Client: The target is the CRISPR-associated exonuclease Cas4: METEAKAGAVHAQAQEGAREPAPPGQEVFVTVSDALEYLFCPRFIFFERCLMIPEHQERRYKVLKGRELHEVREKVNRDYVRKKLKCVRKDVSVYLTSHKHQFKGEVDEVLFLEDGTAAPLDYKFAEFKKTIYRTHKYQAALYGLLISEHFGVEVKKGFICYTRSNNYVAEIDFREKDYVVAKQIVREILRIIQKGYYPDGTRQKARCVDCTYRNICVQR

The starting design is a 67-residue minibinder: MGMTEEYAAAWKALPPERKEVYRQILIDYVRAGGNPSPALQRAYRRMFRYLDAKWRIVAREQRRRAA

Backbone model:
């Protein structure tokens, strides 16, 4: 079943960009959705981008939408962004493209802080479970790269709001190695798309239970 | 029977029209889940037999050029 019911323009995930092949002669871009899929299992990139087999909606990533997102955003802005961070300015739903890295994404919020740095704030329809997942960290780091490149400012921190844990905002202090790994993720995705090779799949077999591509994937 | 590194290499060498036909078989097979029709199963198996044969040709060509 095809579903076009996205979270509207407010919180649309980059999955839209990954579903359409680039026109002939156009530069290939990796999306944040591609990065999330790669981190879950590199073979999603092969099936979706090399073979162009559409992924019907998977409930892997649930997103906030419409009025609910607006309400969470207003509360977090009042109680955390303005009050605790003393954010000078923020931009909402910022679409950014890196031609240097051939990577693009839509950042939920870009925060401009008093110290002259900027930071992404990302909203997850999820519970916080003691630590920030690897996928959440590298998504934030990818947003940091886009912000840094586009605005010409340093990005030292990232913020993730876990709406299922009473809008808890977790803070990430980015290290240089986080950006190195984020760039490597983008480069590996580009390598799969451009060379069309079949990568190793996830080692976490539990992830294969509900995989859309299970019946065309060679495992074990 | 499913996608392998060898079959991905053979896939790259397919003519565009054949890629499109086989892509549709793959889409239909994914959509069928664990319950493909017998006709779809036969088309799926035939496709991979073709990819296997194509891979053997590609591998032979690579050995010849390296020699």
């Amino acid at each position: 079943m095809e579903t076009e019911a996205k979270a509207g323009a407010v919180h649309a995930q980059a999955q839209e960009g990954a579903r359409e092949p680039a026109p002939p002669g156009q530069e290939v871009f990796v999306t944040v959705s591609d990065a999330l899929e790669y981190l879950f299992c590199p073979r999603f990139i092969f099936f979706e981008r090399c073979l162009m087999i559409p992924e019907h909606q998977e409930r892997r990533y649930k997103v906030l939408k419409g009025r609910e997102l607006h309400e969470v955003r207003e509360k977090v802005n009042r109680d955390y962004v303005r009050k605790k961070l003393k954010c000078v300015r923020k931009d909402v739903s910022v679409y950014l493209t890196s031609h240097k890295h051939q990577f693009k994404g839509e950042v939920d919020e870009v925060l401009f802080l008093e110290d002259g740095t900027a930071a992404p704030l990302d909203y997850k329809f999820a519970e916080f479970k003691k630590t920030i997942y690897r996928t959440h960290k590298y998504q934030a780091a990818l947003y940091g790269l886009l912000i840094s490149e586009h605005f010409g400012v340093e990005v030292k921190k990232g913020f993730i709001c876990y709406t299922r844990s009473n809008n808890y905002v977790a803070e990430i202090d980015f290290r240089e190695k986080d950006y190195v790994v984020a760039k490597q993720i983008v480069r590996e995705i580009l390598r799969i798309i451009q060379k069309g090779y079949y990568p190793d799949g996830t080692r976490q077999k539990a992830r294969c239970v509900d995989c859309t591509y299970r019946n065309i994937c060679v495992q074990r | 029977m499913g996608m392998t590194e060898e079959y991905a290499a053979a896939w790259k060498a397919l003519p565009p029209e054949r890629k499109e036909v086989y892509r549709q078989i793959l889409i239909d097979y994914v959509r069928a889940g664990g319950n493909p029709s017998p006709a779809l199963q036969r088309a799926y198996r035939r496709m991979f037999r073709y990819l296997d044969a194509k891979w053997r040709i590609v591998a032979r060509e690579q050995r010849r050029r390296a020699a």

Where does it sit?

Consultant: On target helices and loops in three stretches: Phe46 to His56, Lys195 to Tyr198, and Thr212 to Val218. Every structure and outcome here is computed, with nothing measured.

Client: What about serine in place of Arg31, in the binder's second helix, with aspartate in place of Gly34, in the following loop?

Consultant: That design ranks higher and becomes the incumbent. Either residue at 31 only grazes target His56, but Asp34 forms a salt bridge with target Arg214, where glycine has no steady contact. The charge pair is the likelier cause, though neither change is isolated.

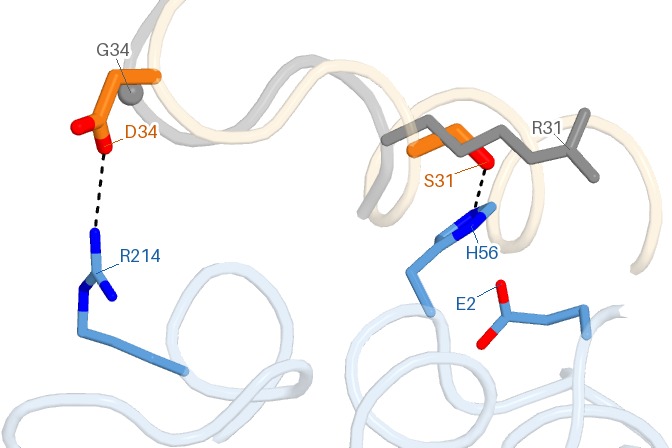
Serine in place of Arg31 and aspartate in place of Gly34, with target His56 and Arg214; old side chains are gray, new ones orange and target residues blue. Throughout, dashed lines are the polar contacts of just the one model drawn; only those that persist from model to model count as bonds in the text.

Client: And lysine in place of Met1 with leucine in place of Met3, in the opening loop?

Consultant: Predicted binding is weaker. Position 1 still brushes target Asn215. Met3 lies against target Phe46, Phe47 and Tyr198; leucine keeps the backbone hydrogen bonds but packs against Phe47 alone. A shorter, branched chain may fit this aromatic cluster less well.

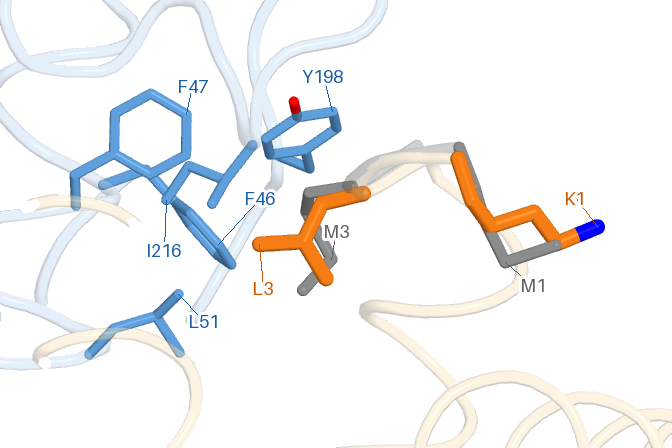
Leucine in place of Met3 and lysine in place of Met1, with target Phe46, Phe47 and Tyr198.

Client: Leucine in place of Lys12, in the first helix, with glutamine in place of Asp34?

Consultant: The pair is computed to be unfavorable. Leucine gains contact with target Phe46 but cannot make lysine's hydrogen bond to the target's Lys195 backbone, and neutral glutamine forfeits the salt bridge. Either loss could be responsible.

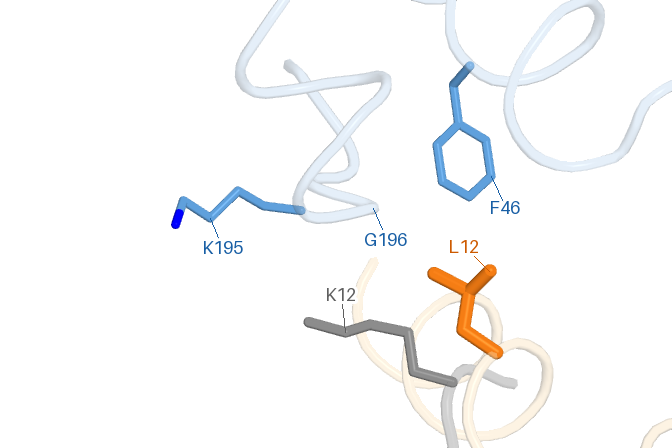
Leucine in place of Lys12, with target Phe46, Lys195 and Gly196.

Client: How does arginine in place of Tyr44, in the third helix, fare?

Consultant: It ranks lower. Arginine preserves the hydrogen bond to the target's Asn215 backbone but loses the packing against target Ile216, suggesting that the ring's nonpolar surface matters.

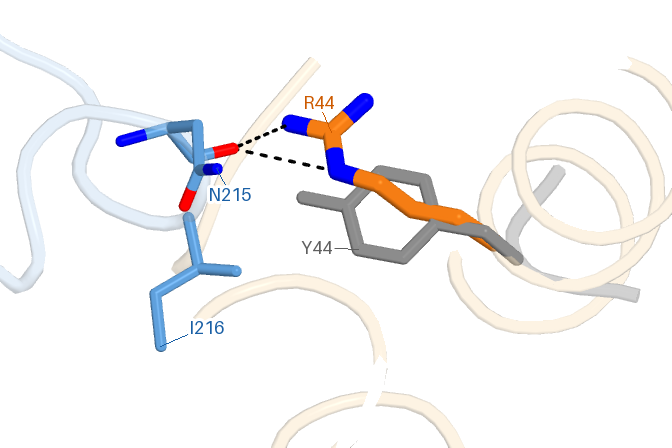
Arginine in place of Tyr44, with target Asn215 and Ile216.

Client: Threonine in place of both Leu26 and Ser31, in the second helix?

Consultant: Predicted affinity is far lower. In the incumbent, Leu26 rests against target Ile53 and Ile216, while Ser31 hardly reaches the target. The variant cannot be placed reliably, so I can only infer that small, polar threonine suits those isoleucines poorly.

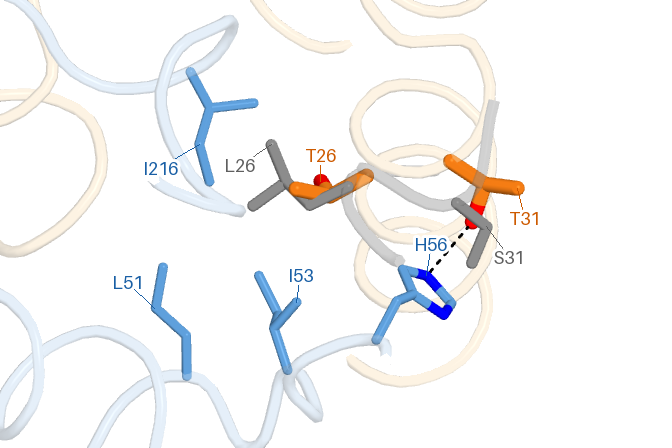
Threonine in place of Leu26 and Ser31, with target Ile53, His56 and Ile216.

Client: Leucine in place of Val30, on the same helix?

Consultant: It is predicted to bind more weakly. Valine's contacts with target Thr212 and Ile216 give way to contact with target Tyr213, and binder Tyr29 loses its backbone hydrogen bond to target Asn215. The longer chain may nudge the helix away.

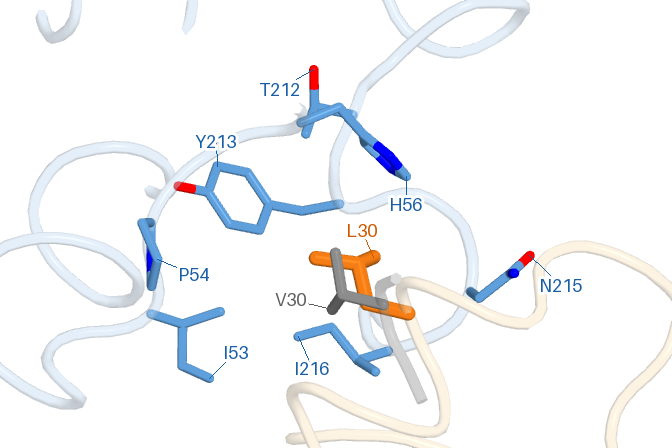
Leucine in place of Val30, with target Thr212, Tyr213 and Ile216.

Client: What does tyrosine in place of Leu26 do?

Consultant: The design ranks far lower, with no dependable pose. The ring is probably too bulky for leucine's space beside target Ile53 and Ile216.

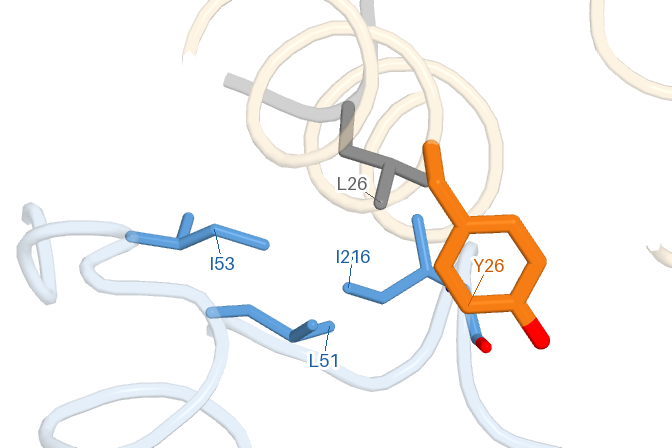
Tyrosine in place of Leu26, overlaid on the incumbent's pose, with target Ile53 and Ile216.

Client: Tyrosine in place of Lys12, with valine in place of Leu26?

Consultant: Predicted binding is much weaker. Tyr12 stays against target Gly196, but the hydrogen bond to target Lys195 goes. Valine still reaches both target isoleucines, while binder Tyr44 loses its hydrogen bond. The two changes' effects cannot be separated.

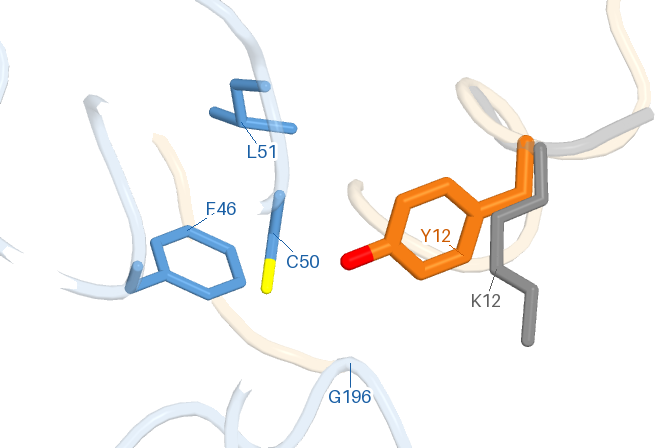
Tyrosine in place of Lys12, with the old binder overlaid on the new pose, near target Phe46 and Gly196.

Client: Aspartate in place of Glu5, in the first helix, with phenylalanine in place of Tyr44?

Consultant: That ranks about level, so the incumbent stays. Position 5 still skims target Tyr198. Phenylalanine gives up the hydrogen bond but holds against target Ile216. Set beside the arginine result, this suggests that the ring matters more than the hydroxyl.

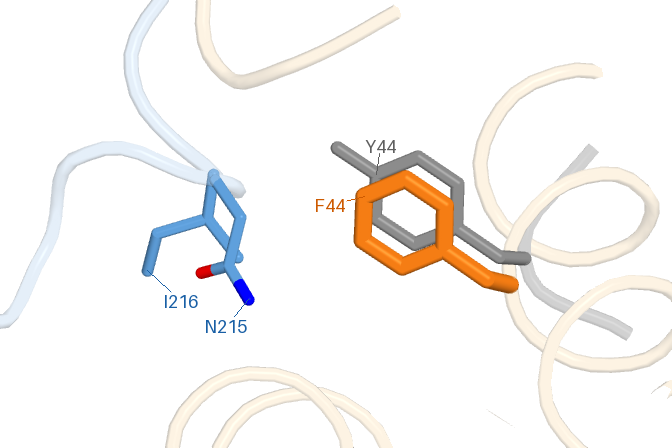
Phenylalanine in place of Tyr44, with target Asn215 and Ile216.

Client: And tyrosine in place of Ser31?

Consultant: Predicted affinity is essentially unchanged, and serine stays. Where serine only grazes target His56, tyrosine packs against target His56 and Thr212 and hydrogen-bonds to the target backbone at Pro54 and His56. The contacts don't explain why this brings no gain.

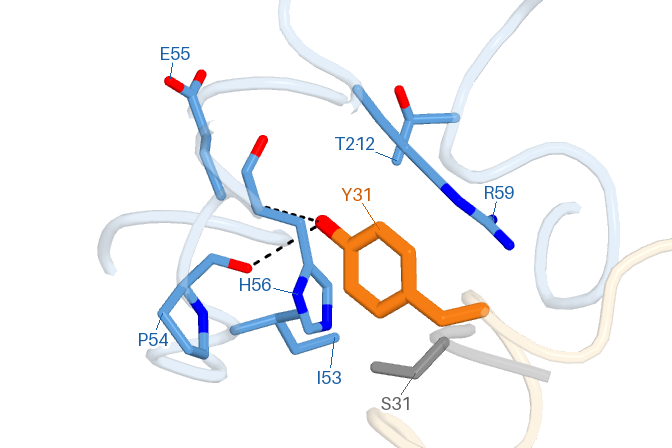
Tyrosine in place of Ser31, with target Pro54, His56 and Thr212.

Client: Lysine in place of Arg23 and isoleucine in place of Val30, both in the second helix?

Consultant: Together they are computed to be unfavorable. Lysine still meets target Met52, but loses arginine's hydrogen bond to that residue's backbone and its contact with target Leu51. Isoleucine keeps valine's contacts and adds target Ile53 and Tyr213. The cost may lie in the losses at 23 or crowding at 30.

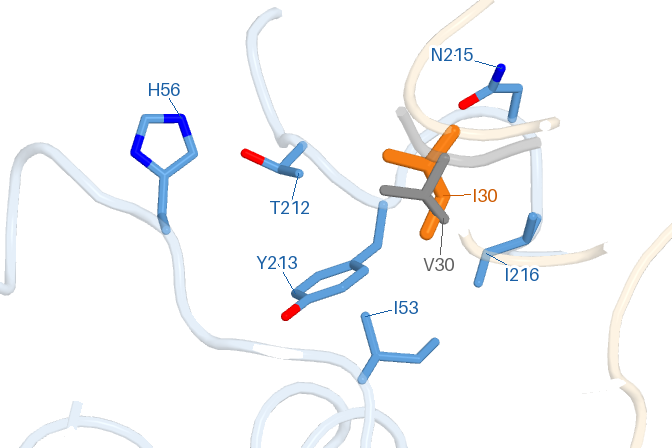
Isoleucine in place of Val30, with target Ile53, Thr212, Tyr213 and Ile216.

Client: Proline in place of Glu5, with arginine in place of Ser31?

Consultant: This design is predicted to bind more tightly and takes over as incumbent. Proline packs against target Tyr198, which glutamate only skims; the restored Arg31 has no steady contact. Proline suits helix starts and aromatic neighbors, so it plausibly contributes, though it is not tested alone.

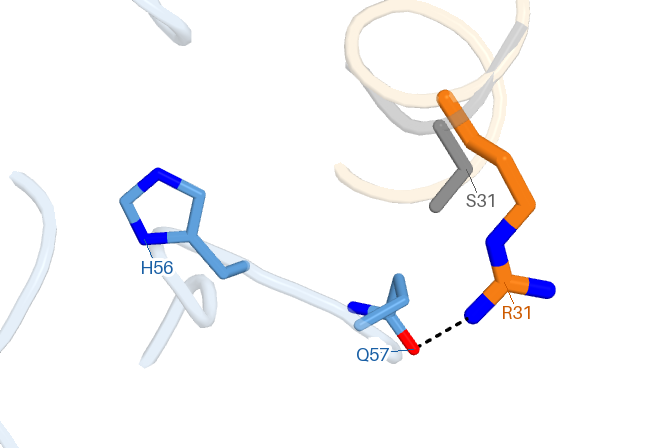
Arginine in place of Ser31, with target His56 and Gln57.

Client: What about glutamate in place of Ala9, in the first helix?

Consultant: It ranks higher and is carried forward. Alanine has no steady partner, and glutamate just brushes target Tyr197, too little to explain the result. Longer-range electrostatics might contribute.

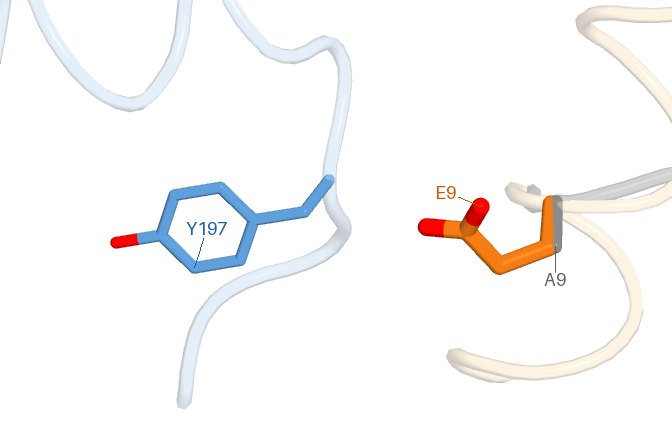
Glutamate in place of Ala9, with target Tyr197.

Client: Tyrosine in place of neighboring Ala8?

Consultant: Predicted affinity is much lower. Alanine sits against target Phe46, and tyrosine adds target Cys50, Leu51 and Gly196. However, binder Met3 loses its packing against target Tyr198, and binder Lys12 loses target Lys195 and Gly196. The ring seems to displace its neighbors.

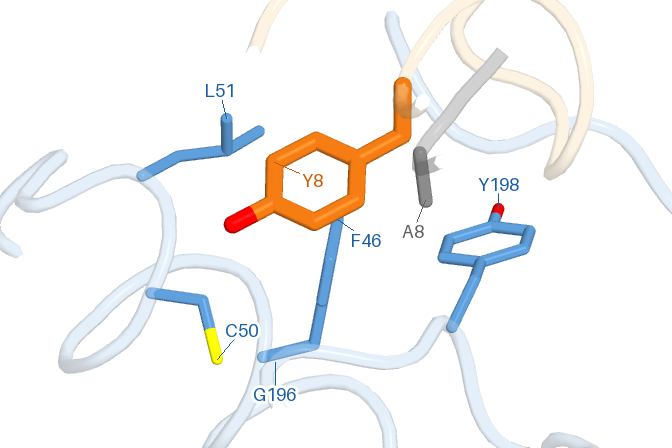
Tyrosine in place of Ala8, with target Phe46, Cys50, Leu51 and Gly196.

Client: Isoleucine in place of Arg23, with leucine in place of Arg31?

Consultant: The pair ranks far lower, and its placement is uncertain. The incumbent's Arg23 lies against target Met52, while Arg31 at most grazes target His56. Isoleucine may lack the reach, or removing two positive charges may matter.

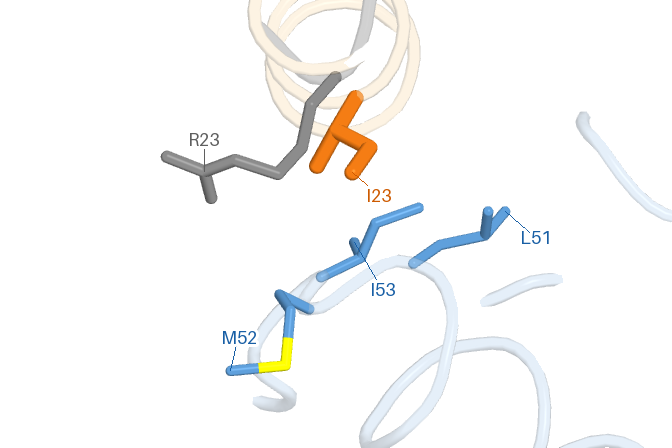
Isoleucine in place of Arg23, overlaid on the incumbent's pose, with target Leu51, Met52 and Ile53.

Client: Arginine in place of Gln24, in the second helix?

Consultant: Predicted binding is about the same, and the incumbent stands. Neither side chain steadily contacts the target, which probably explains the indifference.

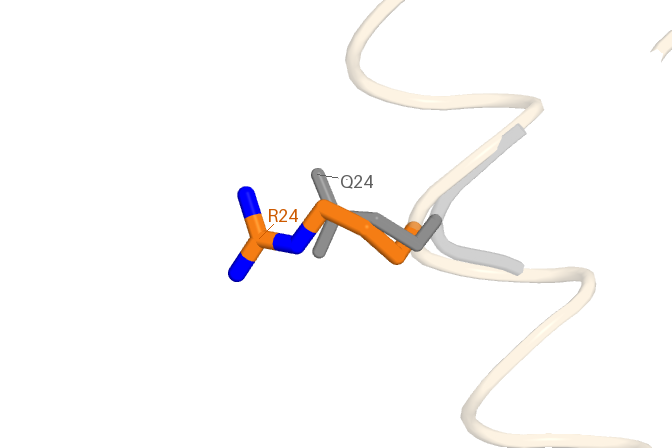
Arginine in place of Gln24, with no target residue close enough to draw.

Client: Histidine in place of Met1, with isoleucine in place of Leu26?

Consultant: That design ranks lower. Histidine, like methionine, brushes target Asn215, and adds a faint touch on target Val218. Isoleucine keeps leucine's partners, but binder Tyr29 loses target Ile216 and binder Tyr44 loses its hydrogen bond. That bond also goes in the Val26 design, so branching near the backbone may shift the fit, though neither design isolates it.

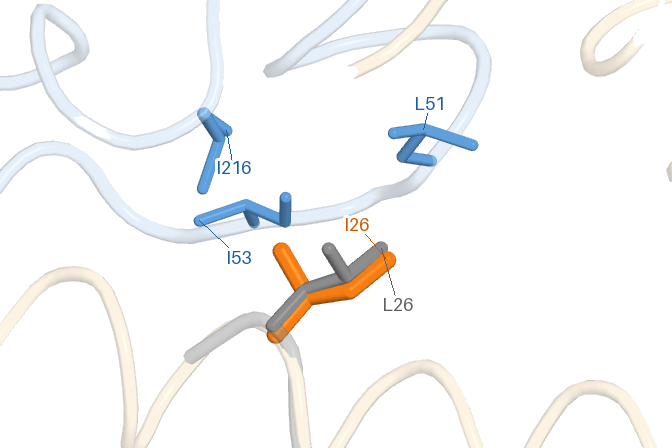
Isoleucine in place of Leu26, with target Ile53 and Ile216.

Client: And glutamine in place of Met3?

Consultant: It is computed to be strongly unfavorable, and no trustworthy pose emerges. Glutamine is close to methionine in length, but its polar amide is presumably a poor match for target Phe46, Phe47 and Tyr198.

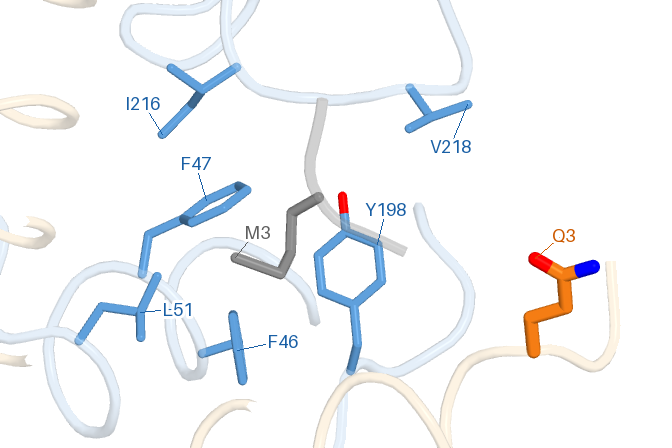
Glutamine in place of Met3, overlaid on the incumbent's pose, with target Phe46, Phe47 and Tyr198.

Client: Which design ranks highest overall?

Consultant: The one with proline in place of Glu5, glutamate in place of Ala9 and aspartate in place of Gly34, with position 31 back to arginine. It ranks far higher than the start, and its interface is confidently predicted: MGMTPEYAEAWKALPPERKEVYRQILIDYVRAGDNPSPALQRAYRRMFRYLDAKWRIVAREQRRRAA

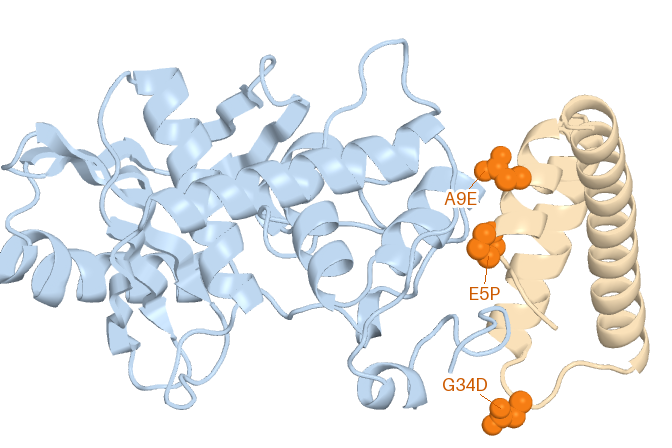
The final complex, with the target pale blue, the binder pale orange and side chains that differ from the start as orange spheres.

Client: So what does this target want from a binder?

Consultant: The predictions favor a closely fitted nonpolar center. On the binder, that means flexible Met3 against the target's aromatic cluster, small Ala8, Leu26 against the target's isoleucines, compact Val30 and an aromatic ring at 44. Binder Trp11, Ile27, Tyr29 and Gly33 also line the interface, but are never varied.

Around that center, they favor binders with Pro5 against target Tyr198, Asp34 paired with target Arg214, and Glu9, while keeping the long, basic Lys12 and Arg23. Apart from Glu9, that evidence comes from paired changes. Binder positions 24 and 31 look tolerant.

They disfavor bulk at binder positions 8, 26 and 30, polarity at 3, and probably polarity or branching near the backbone at 26. Added contacts alone do not assure stronger predicted binding, especially when they displace existing ones.